# Antibody Fv substitutions against a cupin barrel protein

The target is a cupin superfamily barrel domain protein from Negativicutes.

Target sequence: MSVFPEIIRHIPQRDYGIEGLTVRVDHTSTGTVYFVSAEKEVHFPEHAHAEQWTIVVSGKCLLTMDGATRTYQQGDTYVIPGNKKHQITLCAGYAEVDYVDDPCDGEA

Starting Fv, numbered sequentially along each chain: VH: EVQLVQSGAEVKKPGSSVKVSCKASGYTSKYYFMHWVRQAPGQGLEWIGEINAVDGEAKYNQKFKDRATLTVDKSTSTAYMELSSLRSEDTAVYYCARDRSYGFFKVIVVWGQGTLVTVSS VL: DIQMTQSPSSVSASVGDRVTITCKASQSIEGYLAWYQQKPGKSPKLLIYKFLGLASGVPSRFSDSGSGTDFTLTISSLQPEDFATYFCQQNYDSPYTFGGGTKVEIK

Modelled complex:
């Protein structure tokens, strides 16, 4: 059963070609909202973007930033400072909602 | 849309330094890395390094670590690459290039027009 | 450093031909690969990044495939404006190295 309700599941997906990863993207006038779920473990190499606030909806992730790795799980929130390099691993069964401080984040 | 305009061509003697500027226009985002890439005549592309536009932290290809210095001036939206102890093999077109975030990913999207640096005796 | 081996170094083809360019990484880069087009005297232009797809304004005759170490850029029906040099670049791990380039000549 999807963690996200039907009103979220109508938001168009962005297909990154990664098995088990579902990402839905909604641009607002002030920022970009991501709805992310992972059926399987997903590793993302180091990257950076505009400031991000995140709430973990289910499962857990491993965030590496400034040489330290922290685990975040359901109900946790965290902030990734703008343009700060970080690496994240999404454990199987993970879901999160992100707000990114750039209304055009991810536009081709 | 963003445009990157670089400083003009330079002719330098061996052993000297060059500083190339790269000014962004038509763009207001502060969340990017500026990359520097060079291309010797008839050759491929070589990544020199990148600089974080927010905090000024730079990362270099080890080949250039001791001679290259990347800086940014946020007040003028201008990035700089300085290369010291120049030799003839440093003759190349030097490009600045800006990345863009694409969710969990980033990629270089915008390139400056290039700056020819000629190192000759 | 991750070495990117690009082949062929050049290809001559006719308008309408299918052209395939390959890029091989010295270790897995998963899918962290971009393709650039460079015309003589001009700066490179992004064509495709695996996780972005086609860059804005790039025609659909360009496509990419591959993962891990072996990657391909395909031009399904070569046009006169596709005369250029093509480069791959990995952005999986620093330094973000480029392939040696493939010059496409139209006859």
């Amino acid at each position: 059963m999807s963690v996200f309700p039907e009103i979220i599941r109508h938001i168009p997906q962005r297909d990154y070609g990664i098995e088990g990863l579902t990402v839905r993207v909604d641009h607002t006038s002030t920022g970009t909202v991501y709805f992310v779920s992972a059926e399987k473990e997903v590793h993302f190499p180091e990257h950076a973007h505009a400031e991000q606030w995140t709430i973990v909806v289910s499962g857990k992730c491993l965030l590496t930033m400034d040489g330290a790795t922290r685990t975040y799980q359901q109900g946790d929130t965290y902030v990734i400072p703008g343009n700060k390099k970080h690496q994240i691993t999404l454990c199987a069964g993970y879901a999160e909602v992100d707000y990114v401080d750039d209304p055009c984040d991810g536009e081709a | 849309e963003v445009q990157l305009v670089q400083s003009g061509a330079e002719v330098k003697k061996p052993g000297s330094s060059v500083k190339v500027s790269c000014k962004a226009s038509g763009y207001t985002s502060k969340y990017y890395f500026m990359h520097w890439v060079r291309q010797a005549p008839g050759q491929g592309l070589e990544w020199i390094g990148e600089i974080n536009a927010v905090d000024g932290e730079a990362k270099y290809n080890q080949k250039f670590k001791d001679r290259a210095t990347l800086t940014v001036d946020k007040s003028t939206s201008t990035a700089y690459m300085e290369l010291s102890s120049l030799r003839s093999e440093d003759t190349a077109v030097y490009y600045c290039a800006r990345d863009r975030s694409y969710g969990f990913f980033k990629v270089i999207v915008v390139w400056g027009q290039g700056t020819l640096v000629t190192v000759s005796s | 450093d991750i070495q990117m081996t690009q082949s062929p170094s050049s290809v001559s083809a006719s308008v309408g031909d299918r052209v395939t360019i390959t890029c091989k990484a010295s270790q897995s880069i998963e899918g962290y690969l971009a393709w650039y087009q460079q015309k003589p005297g001009k700066s490179p232009k992004l064509l495709i990044y695996k996780f972005l797809g086609l860059a804005s304004g790039v025609p659909s005759r360009f496509s990419d495939s591959g993962s891990g170490t072996d990657f391909t850029l395909t031009i399904s029906s070569l046009q006169p404006e596709d005369f250029a040099t093509y480069f791959c670049q990995q952005n999986y791990d620093s330094p973000y190295t480029f392939g040696g380039g493939t010059k496409v000549e139209i006859k």

All structures and outcomes are computed rather than measured, so every effect on binding is a prediction.

## Step 1: heavy-chain R100Y and F104I

Substituting R to Y at position 100 and F to I at position 104, both in heavy-chain CDR-H3, ranks far below the starting design. Originally, R100 grazes target E107 and A108, while F104 rests against target V36 and F44. The variant has no reliable modeled pose, so neither substitution can be singled out.

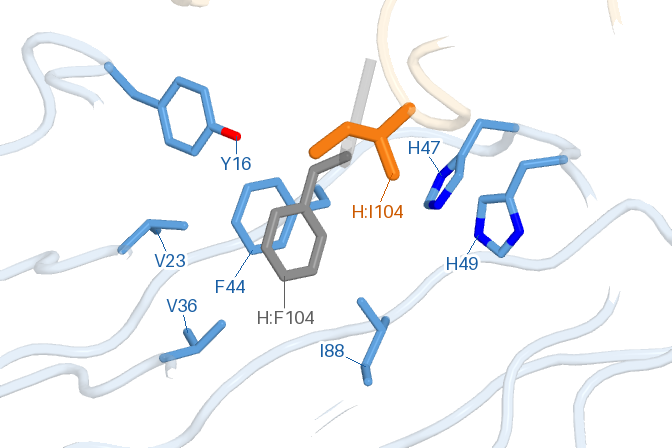
Heavy-chain F to I at position 104, with the old side chain gray, the new one orange and target residues, including V36 and F44, blue. The close-ups each come from a single predicted structure, whose polar contacts are dashed; the description keeps to bonds found in a majority of the models.

## Step 2: heavy-chain F104Y and F105Y

Changing F to Y at heavy-chain positions 104 and 105 is predicted to destabilize the complex greatly. Both phenylalanines contact target F44, and F105 also meets target Y16. The added hydroxyls may be costly to bury on this nonpolar surface, although their placement is uncertain.

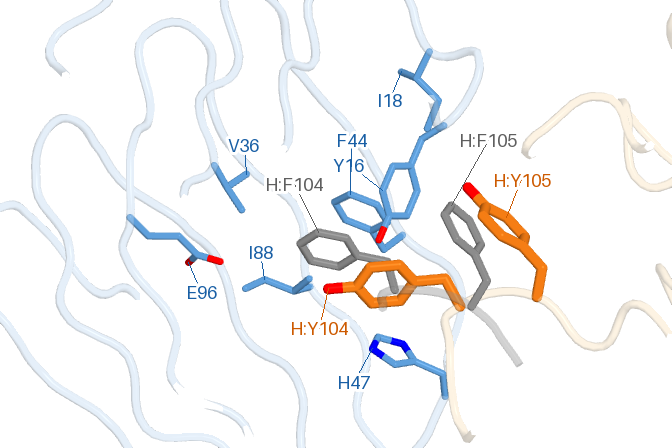
Heavy-chain F to Y at positions 104 and 105, with target Y16, V36 and F44.

## Step 3: heavy-chain E50W and Y102T

With heavy-chain E to W at position 50 and Y to T at position 102, the design ranks far worse. E50 in CDR-H2 forms a salt bridge with target K85, and Y102 lies against target G106. Tryptophan cannot preserve that charge pair and threonine offers less surface, but no dependable pose shows which matters.

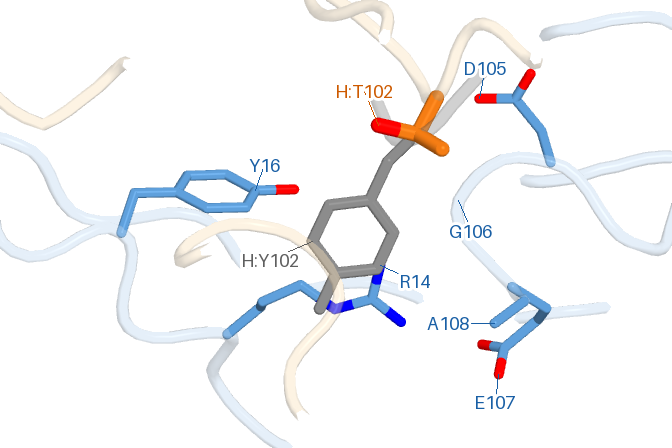
Heavy-chain Y to T at position 102, with target Y16, G106 and E107.

## Step 4: heavy-chain N52D

A design with only N to D at position 52, in heavy-chain CDR-H2, is predicted to bind far more weakly. N52 hydrogen-bonds to the backbone and side chain of target N83. The new pose is unresolved, but aspartate has a similar shape, suggesting that the lost amide donor or the added charge is responsible.

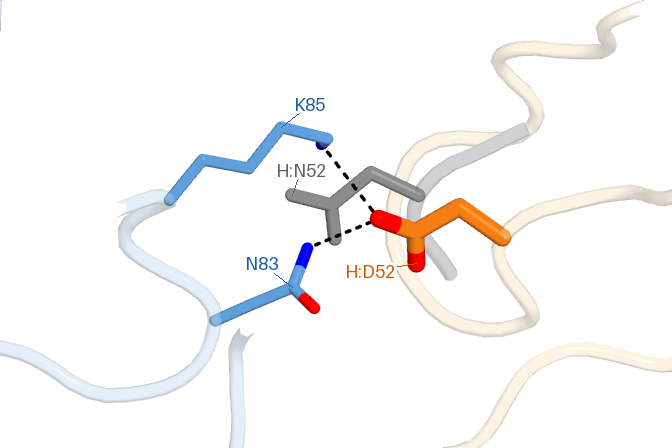
Heavy-chain N to D at position 52, with target N83 and K85.

## Step 5: heavy-chain R100K, light-chain E30S and D93N

Heavy-chain R to K at position 100, with light-chain E to S at position 30 and D to N at position 93, outperforms the starting design in silico. K100 hydrogen-bonds to the backbone of target E107, which arginine only brushed, and heavy-chain K59 gains a salt bridge with target E46.

Neither light-chain position makes lasting contact before or after, though removing their negative charges may suit this acidic site. Individual effects are not separated, and all three substitutions enter the working design.

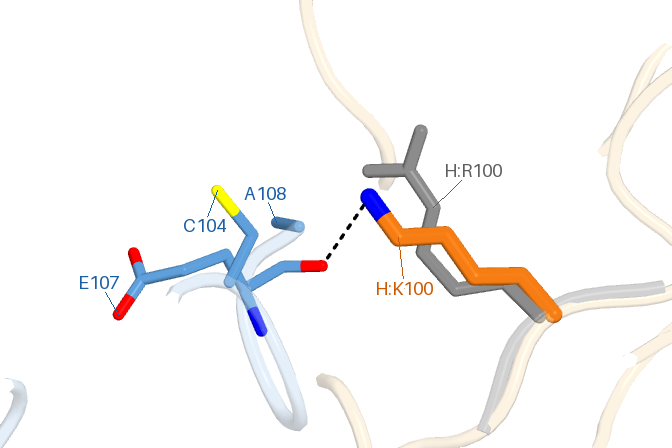
Heavy-chain R to K at position 100, with target C104, E107 and A108.

## Step 6: heavy-chain K100V and F104L

Pairing heavy-chain K to V at position 100 with F to L at position 104 ranks far lower than the working design. Valine loses the hydrogen bond to target E107, while leucine keeps target F44 but no longer reaches V36. Either loss could contribute.

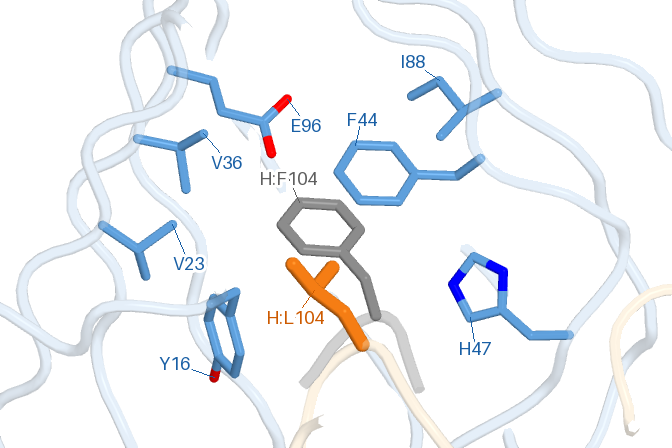
Heavy-chain F to L at position 104, with target V36, F44 and I88.

## Step 7: heavy-chain K106S

Substituting K to S at position 106, in heavy-chain CDR-H3, is predicted to stabilize the complex and is carried forward. Lysine presses against target A48, whereas serine hardly reaches it. Heavy-chain S101 trades its hydrogen bond with target D105 for one with the A48 backbone, and the heavy-chain Y102 backbone bonds to target Y16. Heavy-chain K59 also no longer sits near the like-charged target K85. The smaller side chain may let the loop settle more favorably.

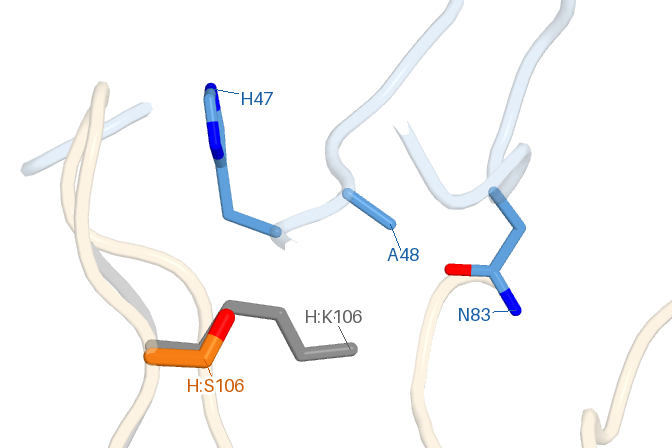
Heavy-chain K to S at position 106, with target H47, A48 and N83.

## Step 8: heavy-chain N52H

Heavy-chain N to H at position 52 underperforms in silico by a wide margin. Histidine retains the hydrogen bond to the side chain of target N83 but loses the one to its backbone. Heavy-chain Y32 and F33 also lose their N83 contacts. The bulkier ring appears to disturb this network, and new CDR-H3 contacts do not compensate.

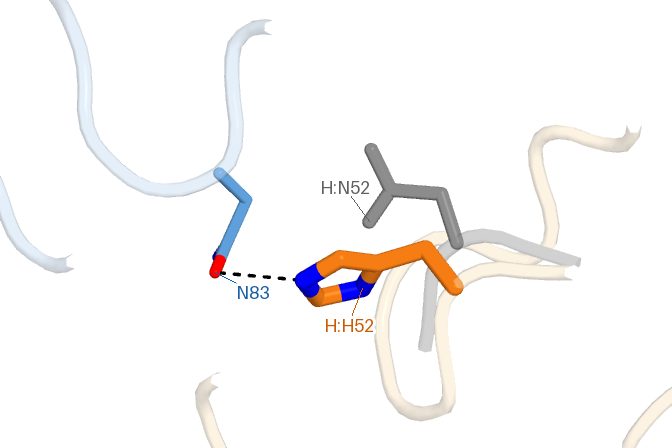
Heavy-chain N to H at position 52, with target N83.

## Step 9: heavy-chain Y32H

After Y to H at position 32, in heavy-chain CDR-H1, the design ranks about the same. The hydrogen bond to target N83 persists, plausibly because it uses the binder's backbone. Heavy-chain S29 and K30 gain contacts as Y31 loses others. The working design keeps tyrosine.

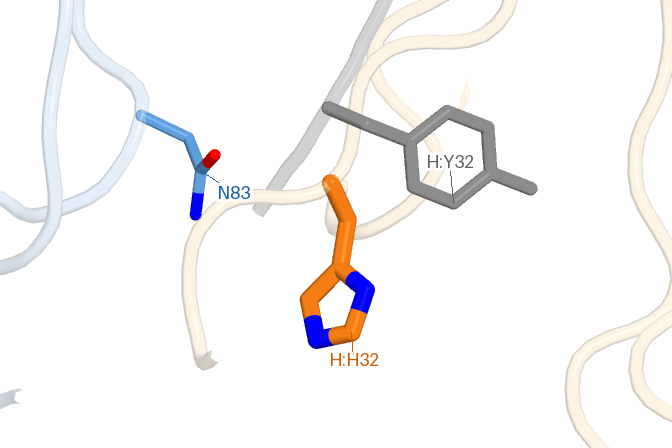
Heavy-chain Y to H at position 32, with target N83.

## Step 10: heavy-chain Y102H

Heavy-chain Y to H at position 102 leaves the ranking essentially unchanged. Histidine preserves the backbone hydrogen bond to target Y16 and the contact with G106, giving up only E107. Either ring seems adequate here, and tyrosine stays.

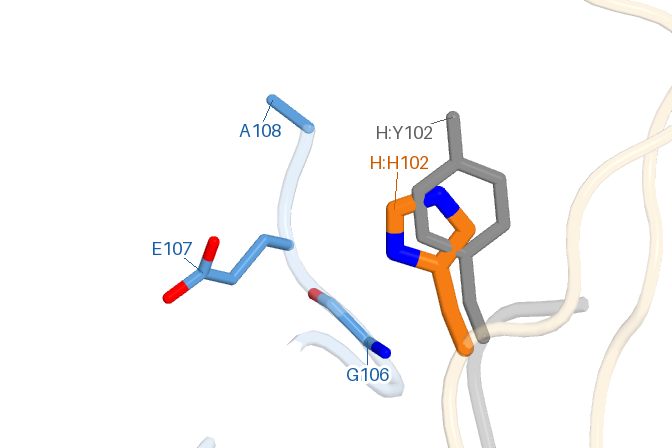
Heavy-chain Y to H at position 102, with target G106, E107 and A108.

## Step 11: heavy-chain A53S and F104I, light-chain S30D

Combining heavy-chain A to S at position 53 and F to I at position 104 with light-chain S to D at position 30 ranks lower. S53 turns a faint contact with target N83 into a hydrogen bond. However, I104 exchanges target V36 for Y16, and heavy-chain F105 loses target F44. Light-chain D30 restores a negative charge without engaging the target. Poorer hydrophobic packing is a plausible cause, though it is not isolated.

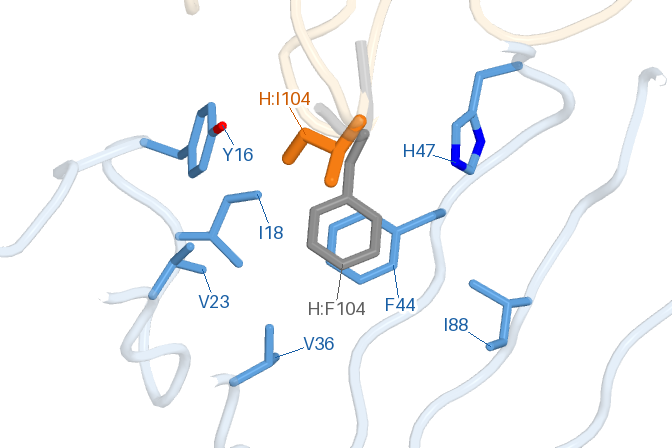
Heavy-chain F to I at position 104, with target Y16, V36 and F44.

## Step 12: heavy-chain S101H, light-chain P95T

With heavy-chain S to H at position 101 and light-chain P to T at position 95, the Fv is predicted to bind more tightly. Histidine keeps serine's hydrogen bond to the target A48 backbone and its contact with H49. It adds packing against target A48, a hydrogen bond to N83 and a backbone pairing with G106.

Light-chain position 95 stays clear of steady contact, so a better fit by the polar ring is the likelier explanation, although an indirect effect is possible. Both substitutions join the working design.

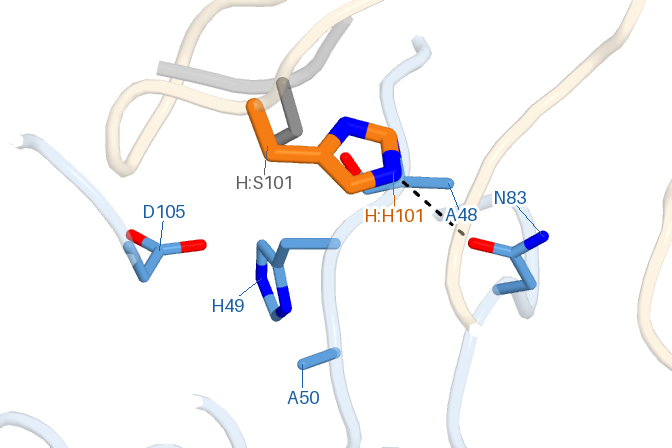
Heavy-chain S to H at position 101, with target A48, H49 and N83.

## Step 13: heavy-chain H101R, light-chain S94K

Heavy-chain H to R at position 101, together with light-chain S to K at position 94, is predicted to destabilize the complex strongly. Arginine gains a salt bridge with target D105 but gives up the bonds to A48 and N83. In CDR-L3, S94 hydrogen-bonds to target E46 and touches K85, whereas lysine only skims E46. Neighboring light-chain N93 also loses its contacts with target P45 and E46. Complementary charge apparently cannot replace these close-fitting interactions.

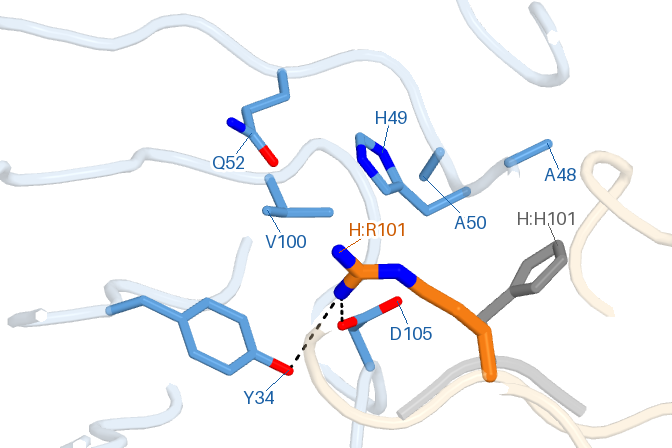
Heavy-chain H to R at position 101, with target A48, H49 and D105.

## Step 14: heavy-chain H101S, light-chain Y92N

The variant carrying heavy-chain H to S at position 101 and light-chain Y to N at position 92 ranks worse. Serine bonds to target D105 in place of A48 and N83, and asparagine loses tyrosine's contact with target P45. Removing either ring could account for the decline.

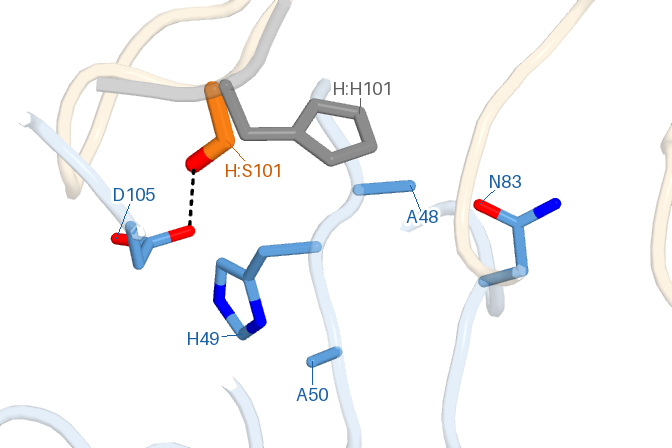
Heavy-chain H to S at position 101, with target A48, N83 and D105.

## Step 15: light-chain Y32W

On its own, Y to W at position 32 in light-chain CDR-L1 underperforms in silico. Tryptophan keeps the contact with target P45 and adds packing against F44 and a hydrogen bond to the H43 backbone. These gains do not explain the result.

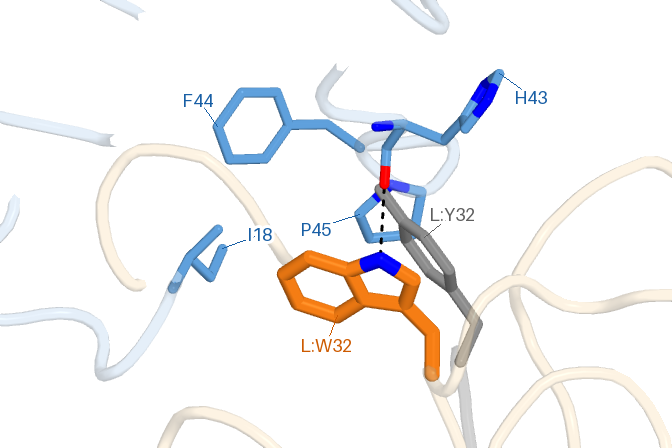
Light-chain Y to W at position 32, with the old binder overlaid on the new pose beside target H43, F44 and P45.

## Step 16: heavy-chain F104Y and S106D, light-chain Y92V

Heavy-chain F to Y at position 104 and S to D at position 106, plus light-chain Y to V at position 92, give a design predicted to bind much more weakly. Y104 gains target Y16 and H47 but loses V36. D106 touches target H47 and retains the bond to the A48 backbone that serine makes in the working design. V92 loses target P45. Lost packing or burial of polar groups could each contribute.

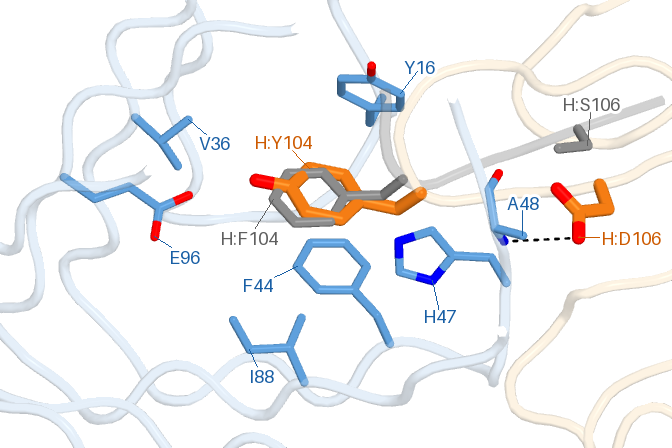
Heavy-chain F to Y at position 104 and S to D at position 106, with target V36, F44, H47 and A48.

## The resulting design

The working design from step 12 is the best overall, ranking far higher than the start with a confidently predicted interface. Its heavy-chain substitutions are R to K at position 100, S to H at position 101 and K to S at position 106. Its light-chain substitutions are E to S at position 30, D to N at position 93 and P to T at position 95.

Final sequence: VH: EVQLVQSGAEVKKPGSSVKVSCKASGYTSKYYFMHWVRQAPGQGLEWIGEINAVDGEAKYNQKFKDRATLTVDKSTSTAYMELSSLRSEDTAVYYCARDKHYGFFSVIVVWGQGTLVTVSS VL: DIQMTQSPSSVSASVGDRVTITCKASQSISGYLAWYQQKPGKSPKLLIYKFLGLASGVPSRFSDSGSGTDFTLTISSLQPEDFATYFCQQNYNSTYTFGGGTKVEIK

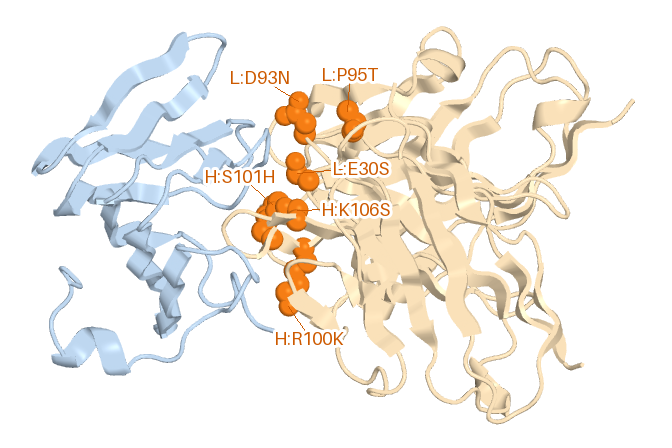
The whole final complex, with the target pale blue, the binder pale orange and side chains that differ from the start as orange spheres.

## What this target wants from a binder

The predictions favor phenylalanines at heavy-chain positions 104 and 105, covering target Y16, I18, V36, F44 and I88. Every variant replacing F104 ranks lower, although each also carries other substitutions.

Around target N83 and K85, they favor an amide at heavy-chain position 52, supported by heavy-chain F33 and the acidic E50. In heavy-chain CDR-H3, the preferred combination is lysine at 100, histidine at 101, tyrosine or histidine at 102 and a small serine at 106, all bonding to the target largely through backbone atoms on one side or both. Light-chain Y32 and Y92 cover target P45, while the neutral, polar light-chain N93 and S94 bond to target E46.

The clearest substitutions to avoid, each tested alone, are aspartate or histidine at heavy-chain position 52 and tryptophan at light-chain position 32. Neither an added salt bridge nor a larger ring guarantees tighter predicted binding.